Side-chain choices in a minibinder against an ACT domain-containing protein

The target, an ACT domain-containing protein: MNELAITVIGRDRPGIVADVAEVLARLGANLTDSTMTRLRGHFAMTLICTGPDAAEVETALTPLAAEGQLLATVRAVTPDGEVAPAGEPYVLAVHGSDRMGIVAAMTRVLVDAGGNVTDLSTRLAGSLYVVLAEVELPSGVAEAVIGRLHRTAAELGVEVTLRPADPDLL

The starting 84-residue minibinder: SAVEEMRRELEEFVRRQGGRAIAFLFLVKGRREGRIVPYAYILVFMKDERGKYHFTQVMMPARYLSDERVREKLRRFLERAARR

Modelled complex:
């Protein structure tokens, strides 16, 4: 049984999530994973489902795409396309003035060490820019990674912390 | 939910600080005893008289937010952050 990956992008409007969900429900789709975000009046939604064929989903989403200025894509997910290693979970926080290249520079340090960024959020609040990333790192590299992150942060004039995603700190 | 209640408390805290504070609550995935467990990660930035932000943070399993003792400790954490 193949899984489908569905991506819907477009201008945000009331009812868009319900409309997409109703189409998939009428096809008997079983949604196993989904996520949606809104950024500055646009939305993006990614779903994983089983049941219907990709062609069925594409056909069923076509009226919404035509009405709402949506772009929808559907792909079959191959079983052997998964990312390989699990690592230990960490949380990266970067903060300071907004500067070009912060995300790129910090994530490059993680990737060069064999890390994988599993979630990323940025916020700009007044003059404060914050990056929060959930990261998986191979065992044994965290100390070296912390050192490199601090060096990169100093070059950019920002502050960084990297901490295990398991402490109970009150 | 307890997470939504905590977000509301953070919003009220920020409002009481009159523009001095920025706070975030993120839900992050942690691993504890081999299981994936959601954690609440709370970041608080307090602006001093020179306009520089001072950063403080706390992280805990998200389920702890329904415990009143934890909520009281978080309120004291926020009060300490505000006094900086």
């Amino acid at each position: 049984m193949n899984e489908l990956a569905i991506t819907v992008i477009g201008r945000d409007r009331p009812g868009i999530v319900a409309d997409v969900a109703e189409v998939l429900a009428r096809l008997g789709a079983n949604l196993t994973d989904s996520t949606m975000t809104r950024l500055r009046g646009h939305f993006a939604m990614t779903l994983i489902c089983t049941g219907p064929d990709a062609a069925e989903v594409e056909t069923a989403l076509t009226p919404l795409a035509a009405e709402g200025q949506l772009l929808a894509t559907v792909r079959a997910v191959t079983p052997d396309g998964e990312v390989a290693p699990a690592g230990e979970p960490y949380v990266l926080a970067v903060h300071g003035s907004d500067r070009m290249g912060i995300v790129a520079a910090m994530t490059r340090v993680l990737v060069d060490a064999g890390g994988n960024v599993t979630d990323l959020s940025t916020r700009l609040a007044g003059s404060l820019y914050v990056v929060l990333a959930e990261v998986e790192l191979p065992s044994g590299v965290a100390e070296a990674v912390i050192g490199r992150l601090h060096r990169t942060a100093a070059e950019l004039g920002v502050e960084v912390t990297l901490r295990p995603a398991d402490p109970d700190l009150l | 939910s307890a997470v939504e209640e905590m977000r509301r408390e953070l919003e009220e805290f920020v409002r009481r600080q009159g523009g001095r504070a920025i706070a975030f609550l993120f839900l992050v995935k942690g691993r504890r005893e081999g299981r994936i467990v959601p954690y609440a990660y709370i970041l608080v930035f307090m602006k001093d008289e020179r306009g520089k932000y001072h950063f403080t943070q706390v992280m805990m399993p998200a389920r702890y937010l329904s415990d009143e003792r934890v909520r009281e400790k978080l309120r004291r954490f926020l009060e300490r952050a505000a006094r900086r």

The site was a face of the target's β-sheet, with hydrophobic V91, L128, V130 and L132 alongside charged R123, E134 and R163, plus the C-terminal tail from A165 to L170. The binder met it mainly through three strands. All structures and binding effects here are computed estimates that would need testing at the bench. Each variant was made from the best design so far, called the baseline, and compared with it.

When I to E at position 22 was introduced, the predicted complex was tighter. Both side chains, on the binder's first strand, lay against target A125 and L128, so the contacts did not explain the gain. Glutamate may have kept the packing with its methylenes while offering solvent a polar tip. E22 entered the baseline.

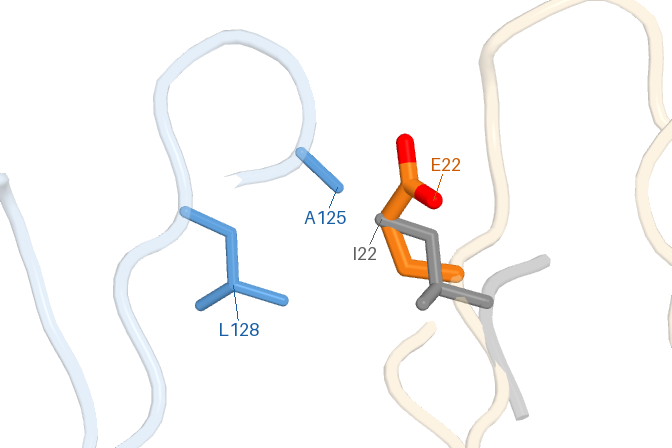
I to E at position 22 beside target A125 and L128, with the old side chain gray, the new one orange and target residues blue. Only one of the repeated predictions is pictured each time, with dashes for its possible hydrogen bonds; some don't hold up in repeat predictions, and the text doesn't count them.

Carrying Q to D at position 57, the modelled complex appeared more stable than the baseline. This third-strand glutamine had hydrogen-bonded to target R163, and aspartate made a salt bridge instead. Pairing the arginine with a full negative charge probably supplied the gain, and D57 was kept.

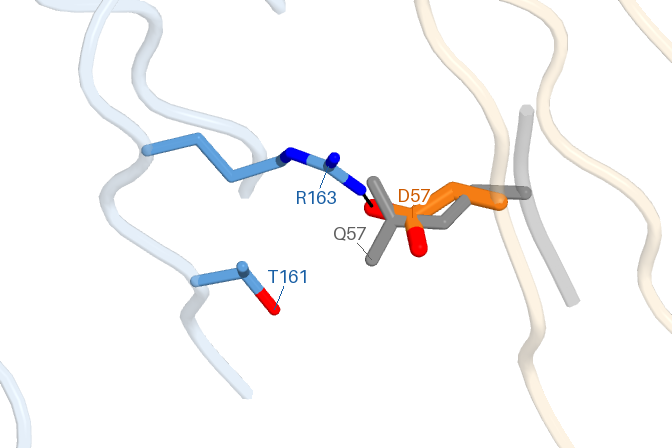
Q to D at position 57, with target T161 and R163.

Scoring V to Q at position 58 suggested essentially unchanged predicted binding. Valine had rested against target L170, whereas glutamine only grazed L169 and L170. That small hydrophobic contact apparently mattered little, and V58 stayed.

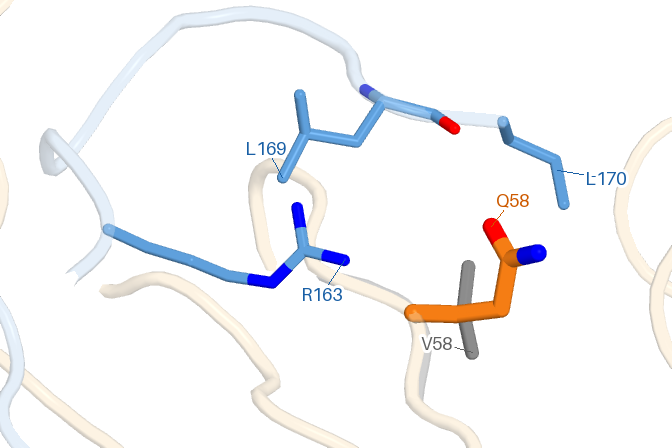
V to Q at position 58, with target R163, L169 and L170.

With E to D at position 22, the computed complex was weaker. Aspartate still touched target L128 but no longer reached A125. The charge was the same, so the missing methylene was the likely cause, and E22 remained.

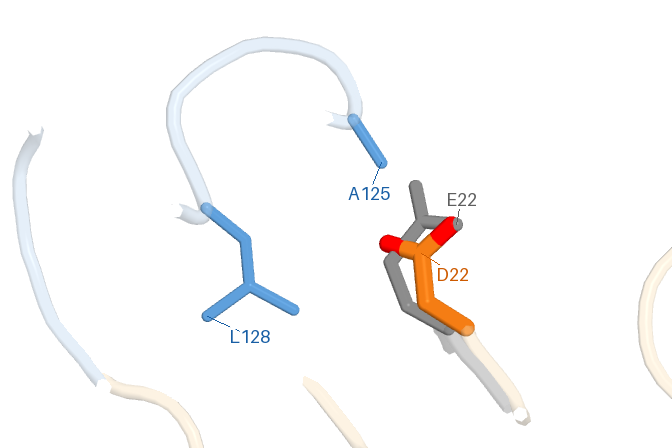
E to D at position 22, with target A125 and L128.

Carrying R to V at position 31 and D to K at position 57, the complex was predicted to be far less stable. Binder R31, on the first strand, had touched target P89 and hydrogen-bonded to the backbones of G87 and A165, while valine made no lasting contact. Lysine replaced the salt bridge to target R163 with a positive charge close to that arginine. Either mutation could have hurt, and neither was kept.

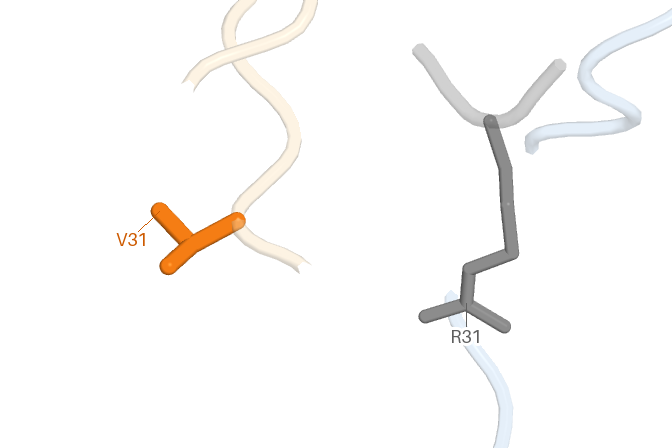
R to V at position 31, with the old binder laid onto the new pose and no target residue near enough to draw.

Scoring F to M at position 55 pointed to better predicted binding. The third-strand phenylalanine had leaned on target H95. Methionine lay against target T161 instead, and binder Y53 gained a backbone hydrogen bond to H95. The flexible side chain may have let the strand settle more comfortably than the ring did. M55 joined the baseline.

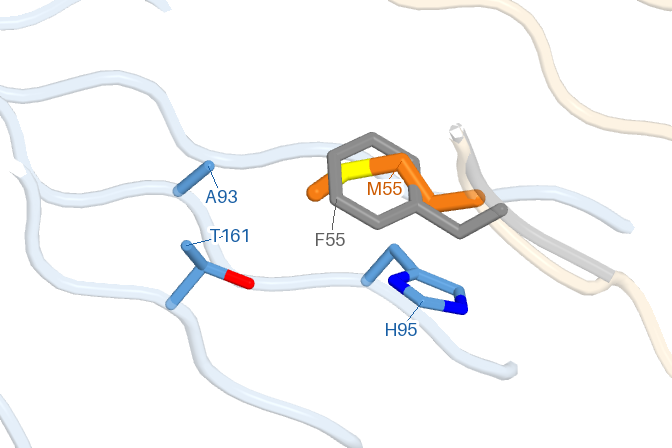
F to M at position 55, with target A93, H95 and T161.

When M to F at position 55 and M to D at position 59 were introduced together, the modelled complex was far weaker. Phenylalanine returned from target T161 to H95, undoing the previous step. Further along the strand, D59 formed a salt bridge with target R163 but gave up methionine's contact with V91. Both mutations plausibly contributed, and both methionines stayed.

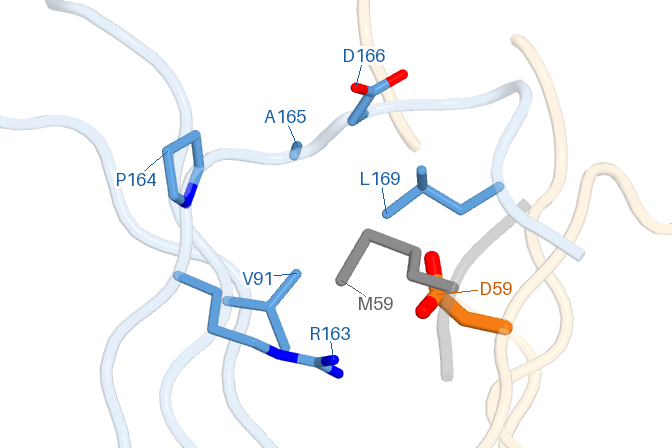
M to D at position 59, with target V91, R163, A165 and neighbors.

With Y to F at position 39 and F to G at position 45, both on the second strand, the computed complex appeared far less stable. F39 kept tyrosine's contacts with target D166 and P167. Glycine, however, lost all the packing of F45 against target H95, L128 and V130, and it is also a poor strand former. That made position 45 the likelier cause, though it was not tested alone. The baseline stood.

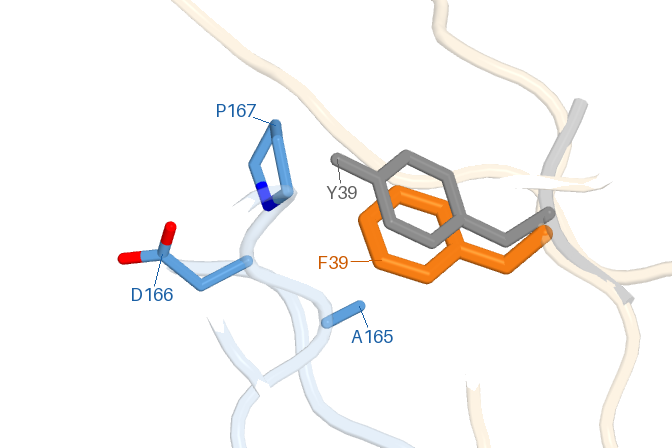
Y to F at position 39, with target A165, D166 and P167.

Scoring R to S at position 32 left predicted binding about the same. The first-strand arginine had touched target P167, and serine had no persistent partner. Binder V58 and M59 gained contacts with target D168, which may have offset the loss. The serine was not carried forward.

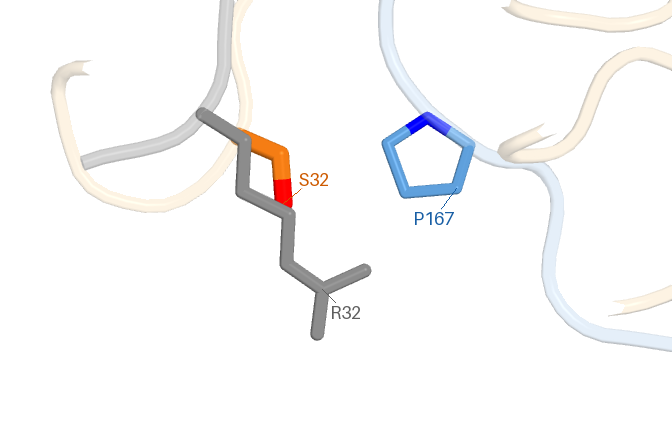
R to S at position 32, with target P167.

When R to Y at position 32 and Y to M at position 39 went in together, the predicted complex was tighter. Like their predecessors, Y32 lay against target P167, and M39 against D166 and P167. Elsewhere, binder K52, V58 and M59 gained packing against target E159, D168 and D166, respectively. Aromatic rings often stack well on proline, and methionine may have adapted to the tail, but neither mutation could be credited alone. Both entered the baseline.

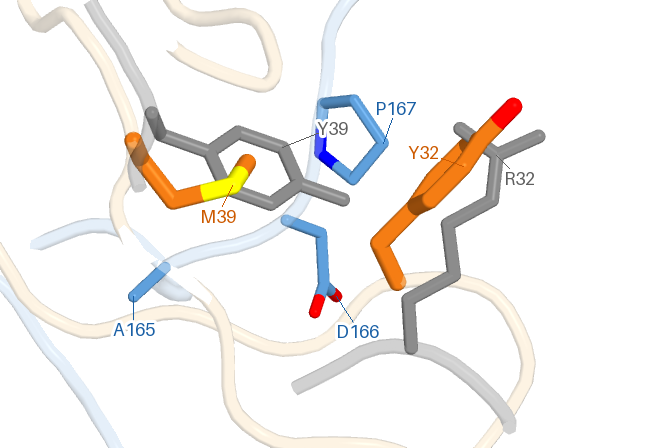
R to Y at position 32 and Y to M at position 39, with target A165, D166 and P167.

Carrying R to Y at position 31 and L to Y at position 43, the modelled complex appeared less stable. Y31 still touched target P89 but lost arginine's salt bridge to D166 and the backbone hydrogen bond with A165. On the second strand, leucine had hardly reached target A93, while Y43 pressed against A93, V130 and L132. The added packing either failed to cover the losses or itself crowded the interface. Both mutations were dropped.

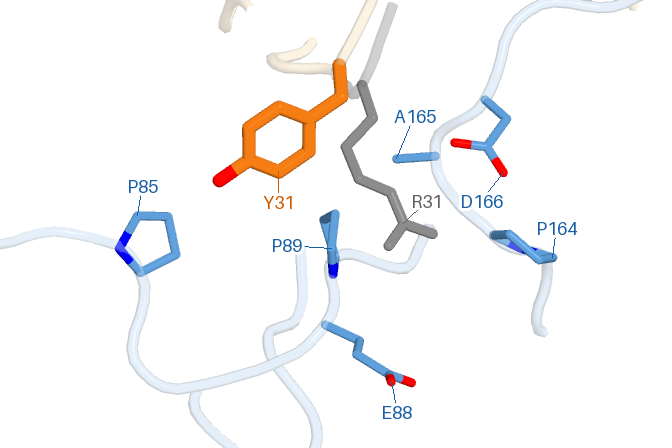
R to Y at position 31, with target P89, A165, D166 and neighbors.

Scoring M to D at position 59 alone suggested far poorer predicted binding. Methionine had nestled against target V91, R163, A165 and D166, with backbone hydrogen bonds to D168. Aspartate offered only a salt bridge to R163, and binder E22, V28 and K29 also lost contacts. With binder D57 already paired to that arginine in the baseline, a second acid probably could not repay the lost packing. M59 stayed.

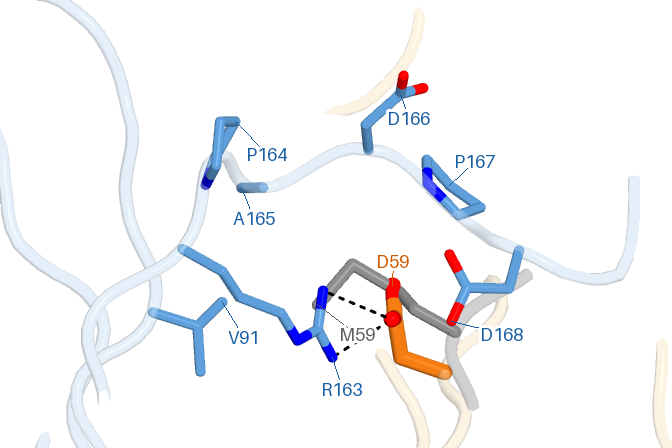
M to D at position 59, with target V91 and R163 through D168.

When M to N at position 59 was introduced, the computed complex was weaker. N59 hydrogen-bonded to target R163 and the tail backbone at A165, D168 and L169, and it touched P167, but it did not reach V91. Extra hydrogen bonds apparently could not replace the hydrophobic fit, perhaps because polar groups must shed water to form them. The baseline was unchanged.

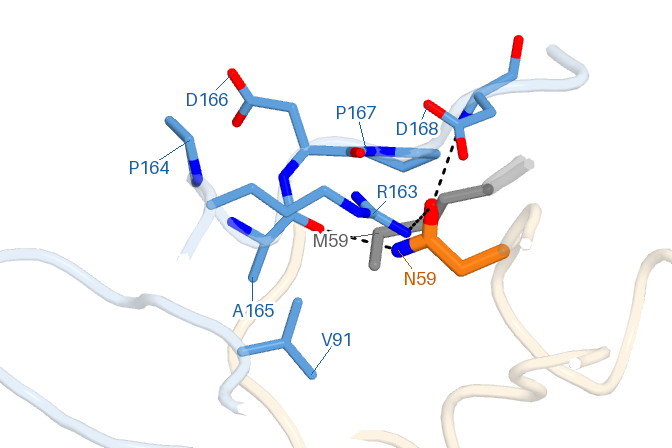
M to N at position 59, with target V91 and R163 through D168.

Carrying F to L at position 24, the modelled complex appeared about as stable as the baseline. Leucine met target R123 and V130 just as phenylalanine had, suggesting that this first-strand position did not require an aromatic ring. F24 was retained.

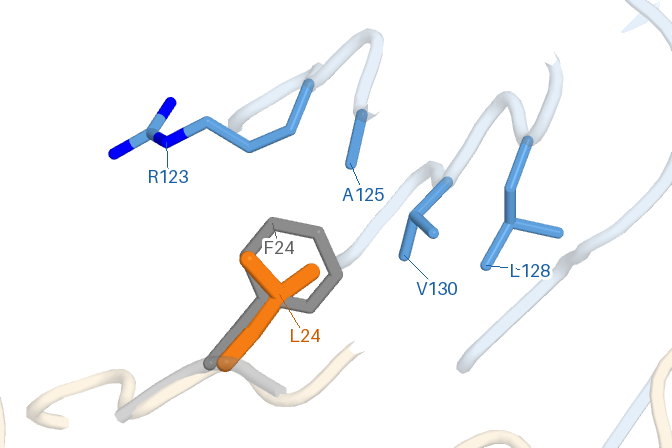
F to L at position 24, with target R123, A125, L128 and V130.

Scoring K to R at position 29 with H to S at position 54 suggested little change in predicted binding. Position 29 hydrogen-bonded to target E134 through its backbone, which arginine did too. Histidine and serine at position 54 both only brushed target H95. Neither side chain seemed important to the interface, and neither mutation was adopted.

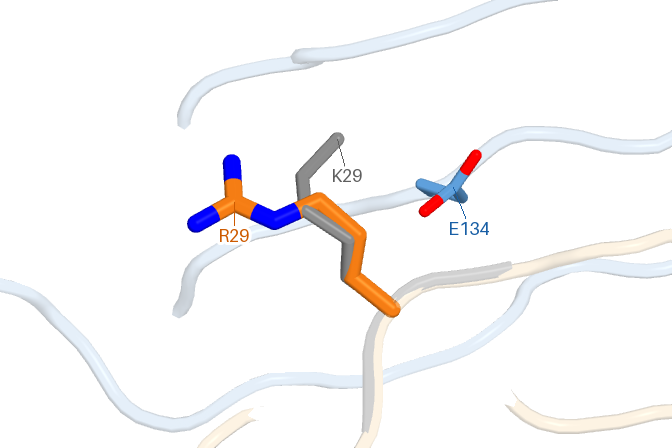
K to R at position 29, with target E134.

With M to W at position 59, the predicted complex was weaker. Tryptophan kept target V91 and A165 and added P167, but lost the packing against R163 and D166 and the backbone hydrogen bonds to D168. Hydrophobicity alone was apparently not enough, and the rigid ring may have displaced the tail. M59 stayed.

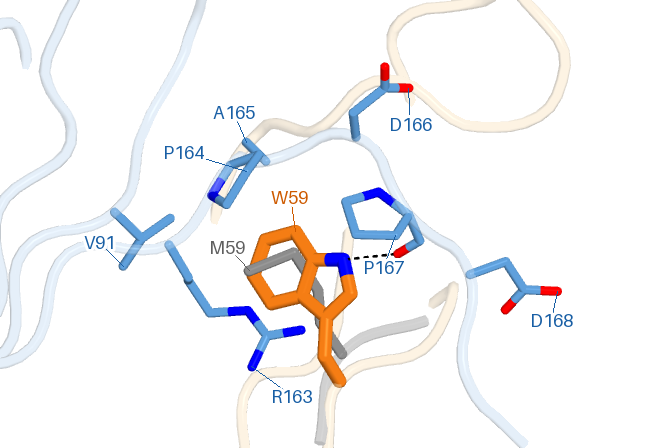
M to W at position 59, with target V91 and R163 through D168.

The best design overall carried E22, Y32, M39, M55 and D57. It had a confidently modelled interface and was predicted to bind far better than the start.

Its sequence: SAVEEMRRELEEFVRRQGGRAEAFLFLVKGRYEGRIVPMAYILVFMKDERGKYHMTDVMMPARYLSDERVREKLRRFLERAARR

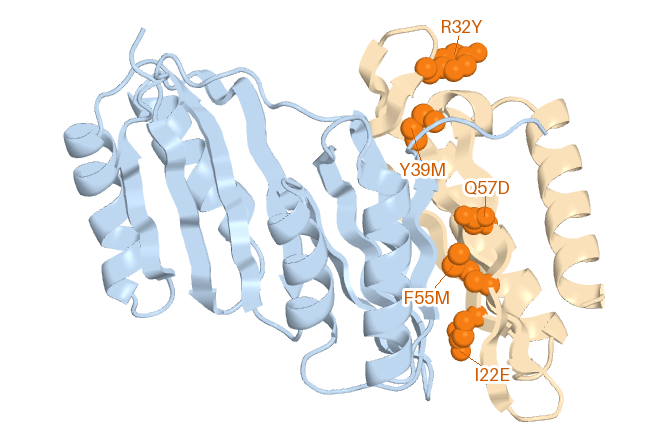
The whole final complex, with the target pale blue, the binder pale orange and side chains that differ from the start as orange spheres.

Taken together, the predictions favored a binder that covered the target's sheet with hydrophobic side chains, here F24, F26, V28, Y41 and F45, with leucine tolerated at 24. Around these, they favored an acid at 57 facing target R163, glutamate over isoleucine or aspartate at 22, and methionine over phenylalanine at 55. Along the target's tail, they favored flexible, hydrophobic methionine at 59, the pair Y32 and M39, and keeping R31 near target D166. Binder positions 29, 54 and 58 tolerated the mutations tried. The clearest things to avoid were short polar residues or a bulky ring at 59. A positive charge at 57, glycine at 45 and replacement of R31 also looked unfavorable, though each was seen only alongside another mutation.